Nanobody substitutions against a bacterial DUF86 domain-containing protein

The nanobody covered a mostly helical surface of a bacterial DUF86 domain-containing protein, where nonpolar side chains lay among polar and charged ones beside a short loop. All structures here were modelled, so every effect on binding should be read as a prediction, not a measurement.

Target sequence: MPRNEDAIRLRHMLEAARAARGYVGSKTREDFFKDNQCRDAVVRCIEVIGEAASRLSQECQTEFPQIPWKNIISMRNRLIHAYYDINIDTVWSTVTEDLPPLITELEKIL

Starting nanobody: QVQLQESGGGLVQAGGSLRLSCAASGSNFKIANMGWYRQAPGKQREFVAISRRTGPKLAGSVKGRFTISRDNAKNTVYLQMNSLEPEDTAVYYCNVEQFMIEYWGQGTQVTVSA

Co-folded model of the target and the binder:
């Protein structure tokens, strides 16, 4: 069982991941491309996931090495830096391809 | 840190077949996006194929001749290339994307002679 503070951060990650999946819902890629509000909400969820991951203890990250913590934390940094435009397809891929298995792993922990 | 190892390149006559493999290591997490790009001398790198949770996608120029598959237990993606043409000659690169982070292999040479 993770410590209380780590458990809170893991729950924040799970809730944000579920929210991002819910905002996408049954939308096609074309629907997502046209829906600026949904995209902004999904990007915000991804930022929350990365921020919560960045605040996890080293002990927690070491205990659950099956989760790619470095990539998840780096994902947030890519969203908040002004160096690069975020490709819509990259956001779509994260929500449709990466978040489902992340949700599965977080559910196993909590 | 994901590390990629390609294999299966080589020299083949037009009309022949090759199968490329790319094994990913260094991550215990399921790698959702694994695919292939290629670059011929003097040309820009171009998309060939990608294996995704939502289904495979192939470039129009190879559709019907190439297929992509994966073995999730081995974190390995395969590119089956049939009916090869001299225009398919290129270095083929494995690509993985995980949580917006891209990883690239060293590339494997495919040469199709007339």
């Amino acid at each position: 069982m993770p410590r209380n503070e780590d458990a809170i951060r893991l729950r924040h990650m799970l809730e944000a991941a579920r929210a991002a999946r819910g905002y996408v819902g049954s939308k096609t890629r074309e629907d997502f491309f046209k829906d600026n509000q949904c995209r902004d909400a999904v990007v915000r969820c991804i930022e929350v996931i990365g921020e919560a991951a960045s605040r996890l203890s080293q002990e927690c990250q070491t205990e659950f090495p099956q989760i790619p913590w470095k990539n998840i934390i780096s994902m947030r940094n890519r969203l908040i830096h002004a160096y690069y435009d975020i490709n819509i397809d990259t956001v779509w891929s994260t929500v449709t391809e990466d978040l489902p298995p992340l949700i599965t792993e977080l559910e196993k922990i909590l | 840190q994901v590390q990629l190892q390609e294999s299966g390149g080589g020299l083949v006559q037009a009309g022949g077949s090759l199968r490329l493999s790319c094994a990913a290591s260094g991550s215990n997490f399921k790698i959702a996006n694994m695919g292939w790009y290629r670059q011929a001398p003097g040309k820009q790198r171009e998309f060939v194929a990608i294996s995704r949770r939502t289904g495979p996608k192939l470039a129009g120029s190879v559709k019907g001749r190439f297929t992509i598959s994966r073995d999730n237990a081995k974190n390995t993606v395969y590119l089956q290339m049939n009916s090869l043409e001299p225009e398919d000659t290129a270095v083929y690169y494995c690509n993985v994307e995980q949580f917006m982070i891209e990883y690239w292999g060293q590339g494997t040479q495919v040469t199709v002679s007339a």

Numbering runs sequentially along each chain and follows no antibody scheme. All substitutions were in the binder.

Step 1. F29Q+F99L replaced two aromatic residues. F29 in CDR1 had rested on target Q66, P68, P101, L102 and E105, and F99 in CDR3 on target P68, N71, I72, M75, D98 and L102. Predicted binding was far weaker than for the starting design, which was retained. Q29 reached only target Q66 and P68, and the new leucine missed target L102. The two rings had probably covered a shared nonpolar patch that the replacements left partly open.

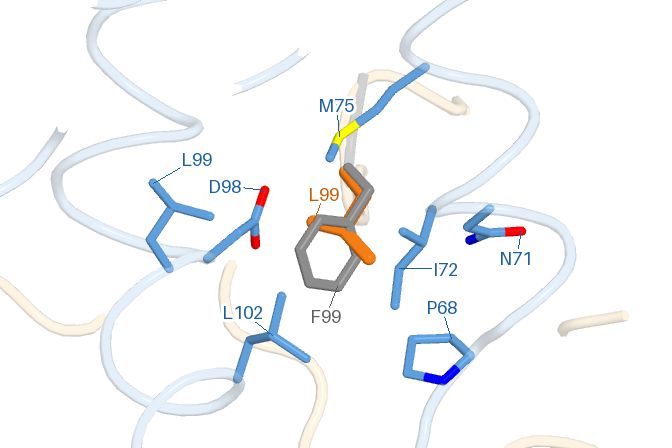
F99L, with the old side chain in gray, the new one in orange, and target residues including P68, M75 and L102 in blue. Dashes in these pictures mark polar contacts in a single prediction; only those that persist from model to model count as bonds in the text.

Step 2. R52K+F99R changed a CDR2 arginine lying against target E97 and the ring beside target I72 and M75. The variant scored far below the starting design and was dropped. It could not be placed reliably on the target. Burying a charge among nonpolar side chains may have been costly, though no contacts were available to support this.

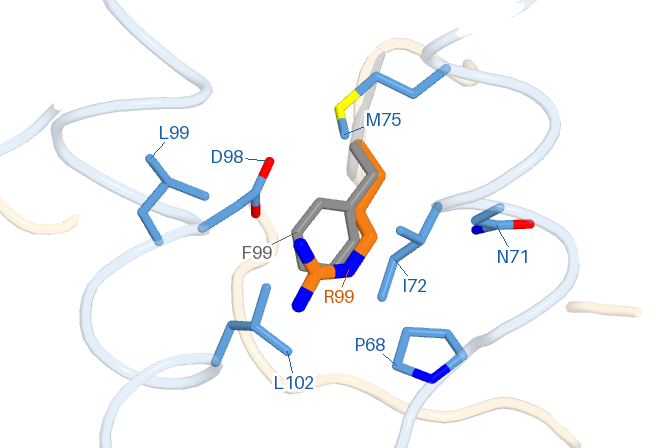
F99R laid onto the earlier design's pose, near target I72, M75 and D98.

Step 3. A32G+I101V trimmed A32 in CDR1, which touched target E97, and I101 in CDR3, which touched target N71, S74 and R78. Computed binding went up, making this the best design so far. G32 only grazed target E97, V101 kept just target N71, and binder T54 lost a hydrogen bond to target E97. These losses did not explain the gain.

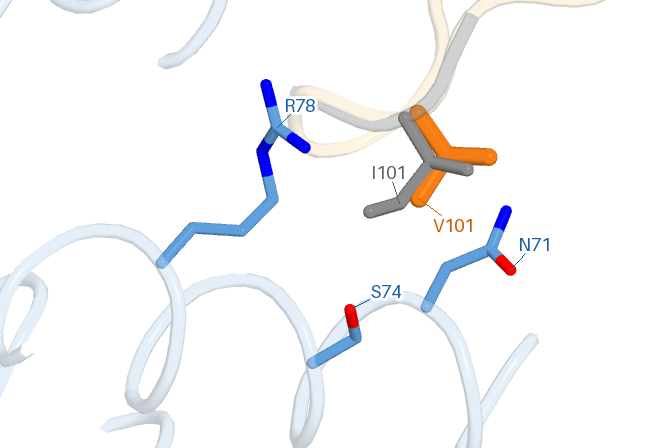
I101V with target N71, S74 and R78.

Step 4. F29Y+F99L altered the two rings that shared target P68 and L102. The modelled interaction got weaker, and neither substitution was kept. Y29 packed against target P68, P101 and L102 and hydrogen-bonded to the backbone of target D98 and L102, while the leucine again fell short of L102. Keeping a ring at position 29 may explain why the loss was milder than in step 1.

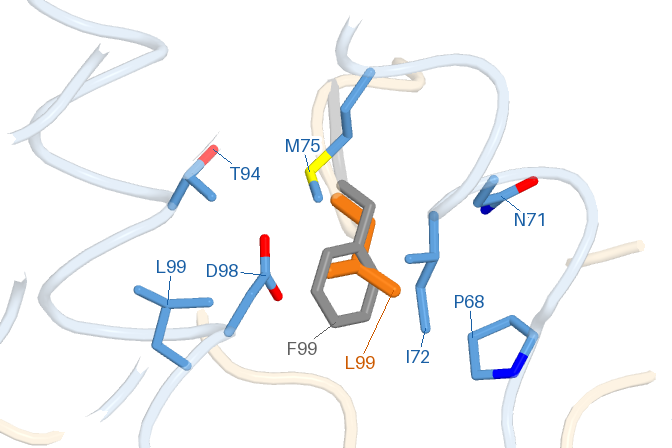
F99L among target P68, I72, M75 and D98.

Step 5. K57E+E102D reversed a charge in CDR2 and shortened an acidic side chain in CDR3, neither in lasting contact with the target. The variant outperformed the step 3 design in silico and became the best design so far. Neither new residue made steady contact, although binder E97 now leaned on target T90 and binder R52 came near the similarly charged target R29. A less positive CDR2 might have suited that arginine, but the contacts gave no direct explanation.

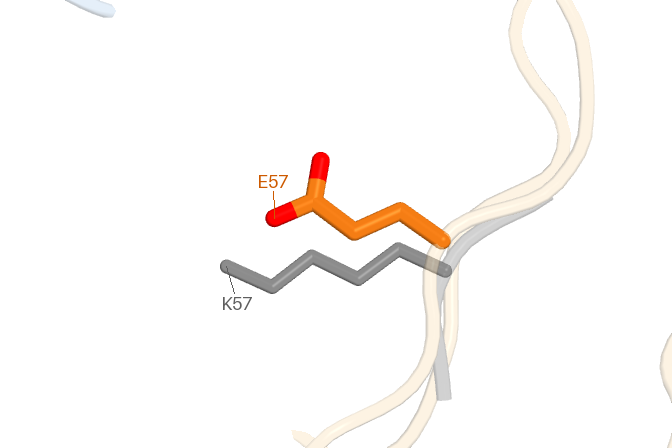
K57E, with no target residue close enough to draw.

Step 6. F29L+K30R+R52N+F99L changed both rings on the nonpolar patch, along with K30, which brushed target P101, and R52, near target R29. Computed binding went down sharply, so the step 5 design stayed. Neither leucine reached target L102. R30 still only brushed target P101, N52 lay against target E97, and binder Q98 lost its backbone hydrogen bond to target N71. Reduced aromatic packing was a plausible cause, though the four substitutions could not be separated.

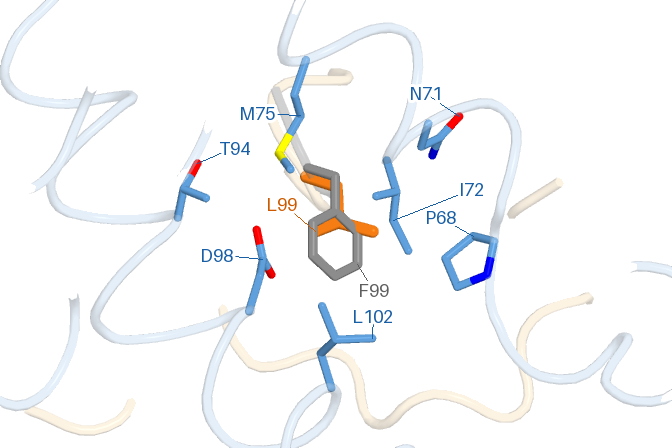
F99L beside target P68, M75, T94 and L102.

Step 7. K30L+V101N replaced the lysine at the edge of target P101 and the valine resting on target N71. Predicted binding was weaker, and the pair was discarded. L30 remained peripheral, while N101 hydrogen-bonded to target S74 and the N71 backbone. Hydrogen bonds from binder R53 to the target T96 backbone and from the binder Q98 backbone to target N71 disappeared. The new bonds may not have repaid those losses and the cost of stripping water from an amide.

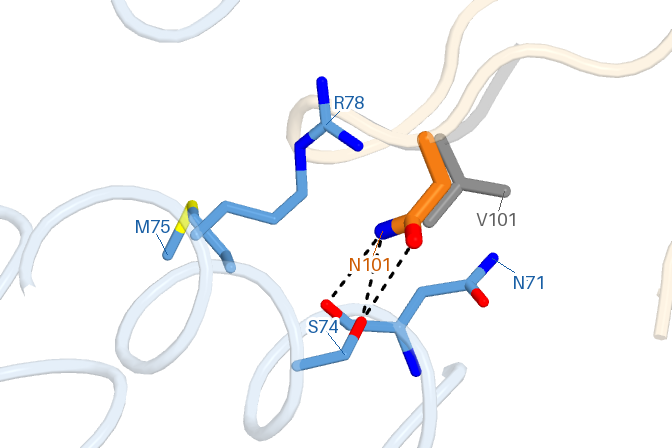
V101N with target N71, S74, M75 and R78.

Step 8. F29M+Y103F exchanged the ring on target P68, P101, L102 and E105 for a flexible chain and removed the hydroxyl of Y103, a CDR3 residue hydrogen-bonded to target N71. The variant scored far below the best design so far. M29 missed target L102, F103 hardly reached target N71, and the binder Q98 backbone also lost its bond to N71. Both looser packing and poorer hydrogen bonding probably contributed.

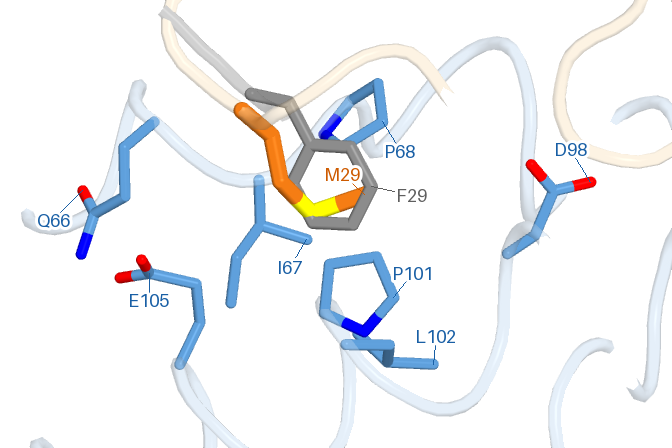
F29M near target P68, P101, L102 and E105.

Step 9. F29G+R53K removed the same ring and changed R53 in CDR2, which lay on target E97 and P100 and hydrogen-bonded to the target T96 backbone. The modelled interaction got much weaker, and the variant was set aside. G29 had no lasting contact, and K53 kept only its backbone hydrogen bond to target E97. Losing side-chain contacts in two loops at once likely accounted for the drop.

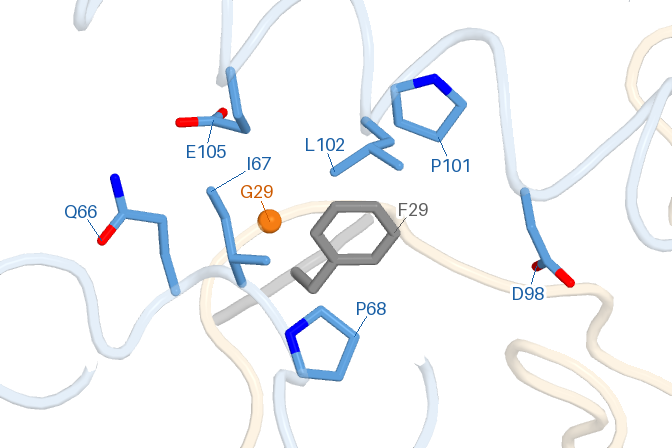
F29G with target Q66, P68, P101 and L102.

Step 10. F29N+G32S+R53G+F99L altered both rings around target P68, the glycine near target E97, and the arginine spanning target T96, E97 and P100. It underperformed the step 5 design by a wide margin in silico. No dependable binding pose emerged, so the new contacts were unknown. Replacing three large interface side chains may have left too little to position the binder.

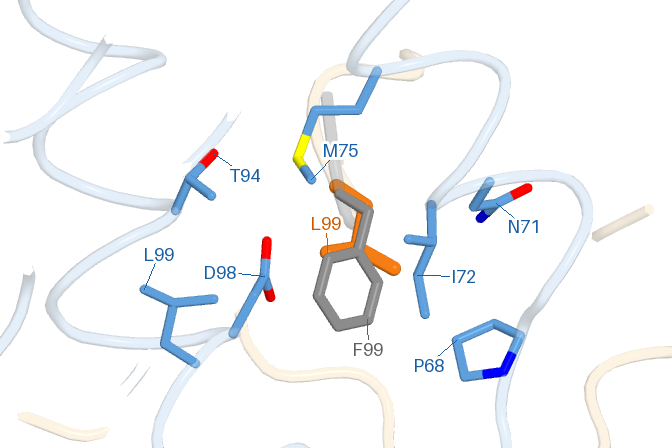
F99L amid target P68, N71, I72 and M75.

Step 11. N33I+E57D+E97L+M100G involved all three loops. Binder N33 had hydrogen-bonded to target S93 and binder E97 to target T90, while E57 had no steady partner. Binder M100 had nestled among target I46, M75, L79, T90 and V91. Computed binding went down, and nothing was carried forward. Both hydrogen bonds vanished, D57 stayed out of contact, and G100 only skimmed the surface. Emptying the methionine's largely nonpolar pocket probably added to the polar losses.

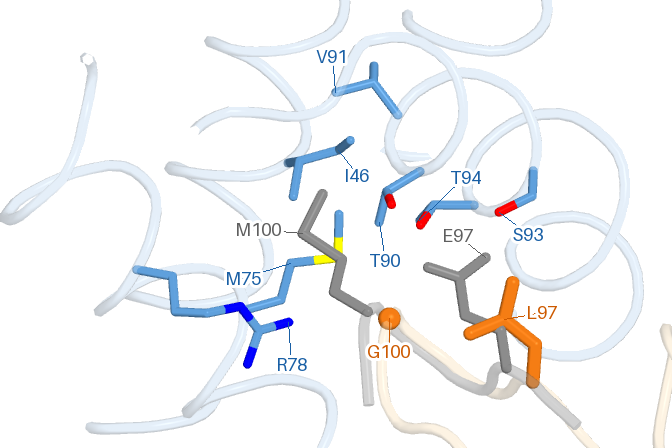
M100G and E97L with target I46, M75, T90, V91 and S93.

Step 12. F29D+N33L put an acid in place of the ring on target P68, P101, L102 and E105, and a leucine in place of the amide bonded to target S93. Predicted binding was weaker than for the best design so far. D29 made no stable contact, and L33 touched target E97 without bonding to S93. Binder S27 and N28 gained contacts with target P65 and P68, respectively, suggesting that a shift of CDR1 partly cushioned the loss of the ring.

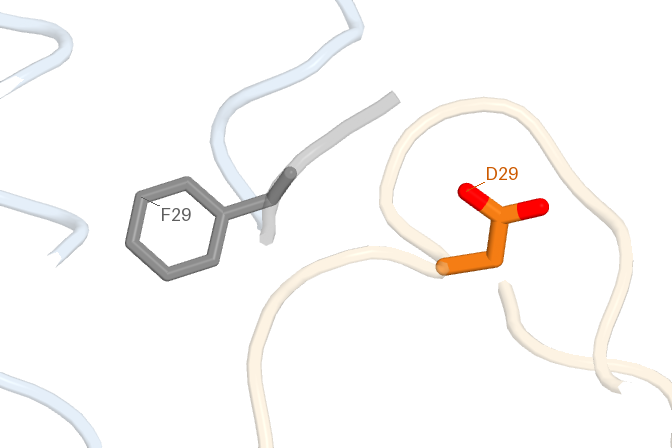
F29D with the old binder laid onto the new pose and no target residue close enough to draw.

Step 13. F29Y+R53P+Q98N+V101T changed the ring by target P101, the arginine on target E97 and P100, and two CDR3 residues touching target N71, with Q98 hydrogen-bonding to it. The variant scored far below the step 5 design. Its position on the target was unresolved, leaving no contacts to interpret. Proline restricts the backbone and lacks an amide hydrogen, so it might have disturbed CDR2.

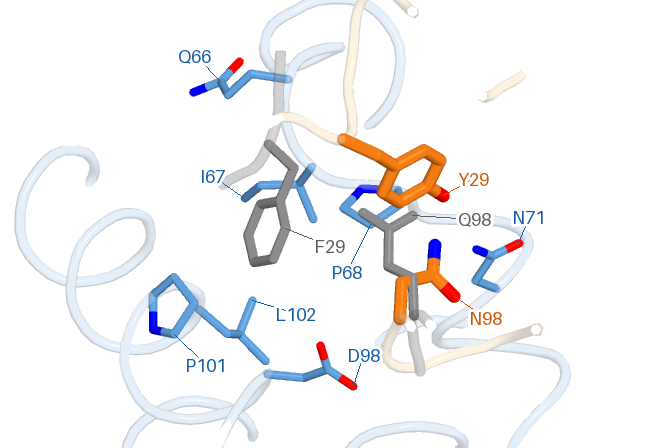
F29Y and Q98N laid onto the earlier design's pose, near target P68, N71 and P101.

Step 14. N28K+K30P+N33T+Q98L changed N28 on target Q66, K30 at the edge of target P101, N33 bonded to target S93, and Q98 against target P68 and N71. The modelled interaction got stronger, and this became the best design so far. K28 kept target Q66, P30 settled onto target P101, and T33 packed against target S93. L98 gave up the side-chain hydrogen bond to target N71 but retained the backbone one and the P68 contact. Binder R52 gained a salt bridge to target D89 and packing against target W92 and E97. Closer nonpolar fit and a better-placed R52 may both have helped, but no single substitution could be credited.

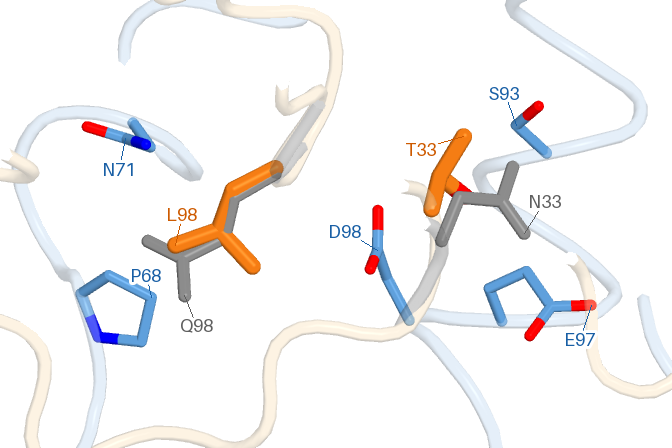
Q98L and N33T with target P68, N71, S93 and E97.

Step 15. P30Q+Y103G replaced the proline on target P101 and the tyrosine bonded to target N71. It underperformed the step 14 design in silico and was dropped. Q30 scarcely met target P101, and G103 had no steady partner. Binder T33 left target S93, and binder R52 lost target D89 and W92, suggesting that the effects spread across the interface.

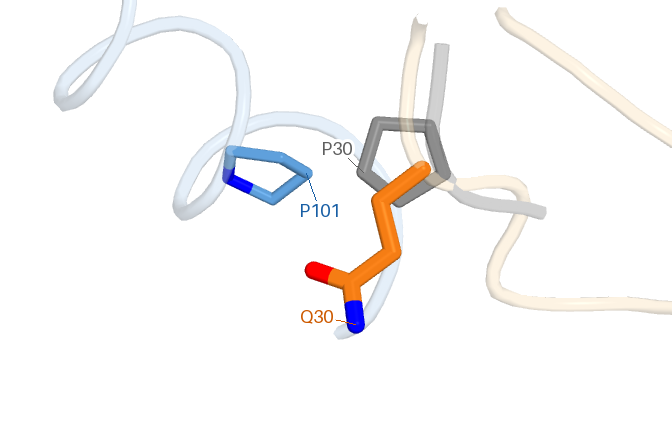
P30Q beside target P101.

Step 16. R52Y+M100I changed the arginine engaging target D89, W92, S93 and E97, and the methionine in the nonpolar pocket. Computed binding went down steeply, leaving the best design so far unchanged. Y52 touched only target E97. I100 kept target M75, L79 and T90 but missed I46 and V91. The lost salt bridge and the shorter reach of the branched side chain were both likely causes.

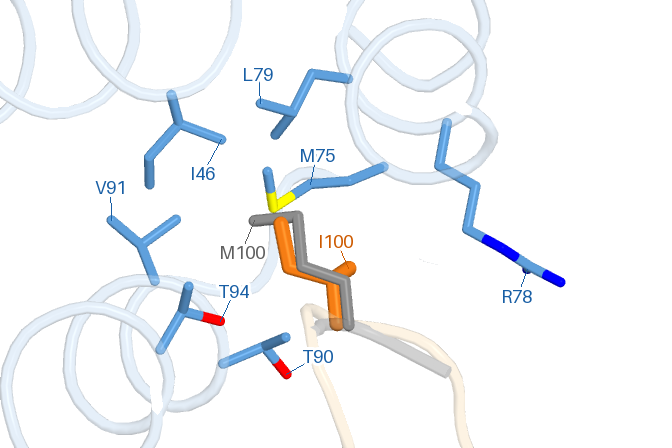
M100I among target I46, M75, L79, T90 and V91.

Step 17. F29L+T33R+L98G+F99V replaced the three residues gathered on target P68, together with the threonine on target S93. Predicted binding was far weaker than for the step 14 design, and no reliable pose was found. Shrinking all three may have dismantled the nonpolar cluster, and R33 may have crowded its site, though neither idea could be checked against contacts.

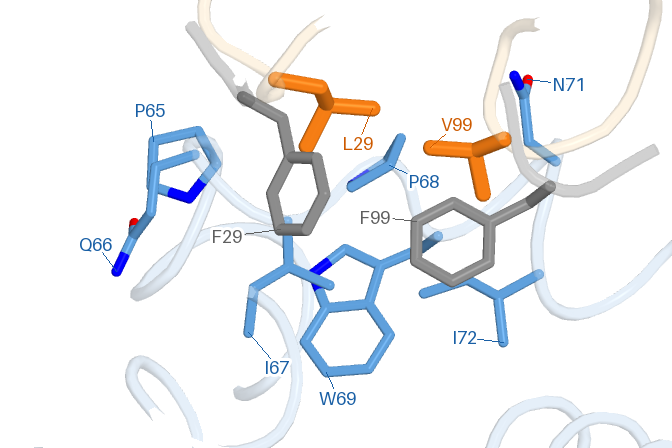
F99V and F29L laid onto the earlier design's pose, near target P68, N71 and I72.

The step 14 design was the best overall, with far stronger predicted binding than the start and a confidently modelled interface. It carried N28K+K30P+A32G+N33T+K57E+Q98L+I101V+E102D. In its modelled complex, binder E57 formed a salt bridge with target R29, a contact not seen when that substitution first appeared.

Final nanobody: QVQLQESGGGLVQAGGSLRLSCAASGSKFPIGTMGWYRQAPGKQREFVAISRRTGPELAGSVKGRFTISRDNAKNTVYLQMNSLEPEDTAVYYCNVELFMVDYWGQGTQVTVSA

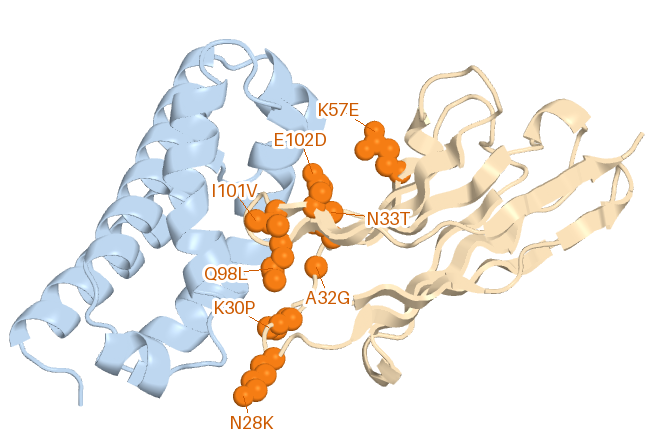
The final complex, with the target in pale blue, the binder in pale orange, and side chains differing from the start as orange spheres.

Since substitutions always came in groups, preferences at single positions remained inferences. The predictions favored phenylalanines at binder positions 29 and 99 over target P68 and L102, flanked by nonpolar P30 and L98, and a long, unbranched M100 reaching target I46 and V91. Around this core they favored binder R52 paired with target D89, R53 against target T96 and E97, and an acid at position 57 near target R29. They also favored keeping hydrogen bonds from binder E97 to target T90, and from binder Y103 and the position 98 backbone to target N71. Smaller residues were tolerated at binder positions 32 and 101. The predictions argued against shrinking or charging the aromatic anchors, shortening M100, or giving up the polar contacts of R52, R53 and Y103.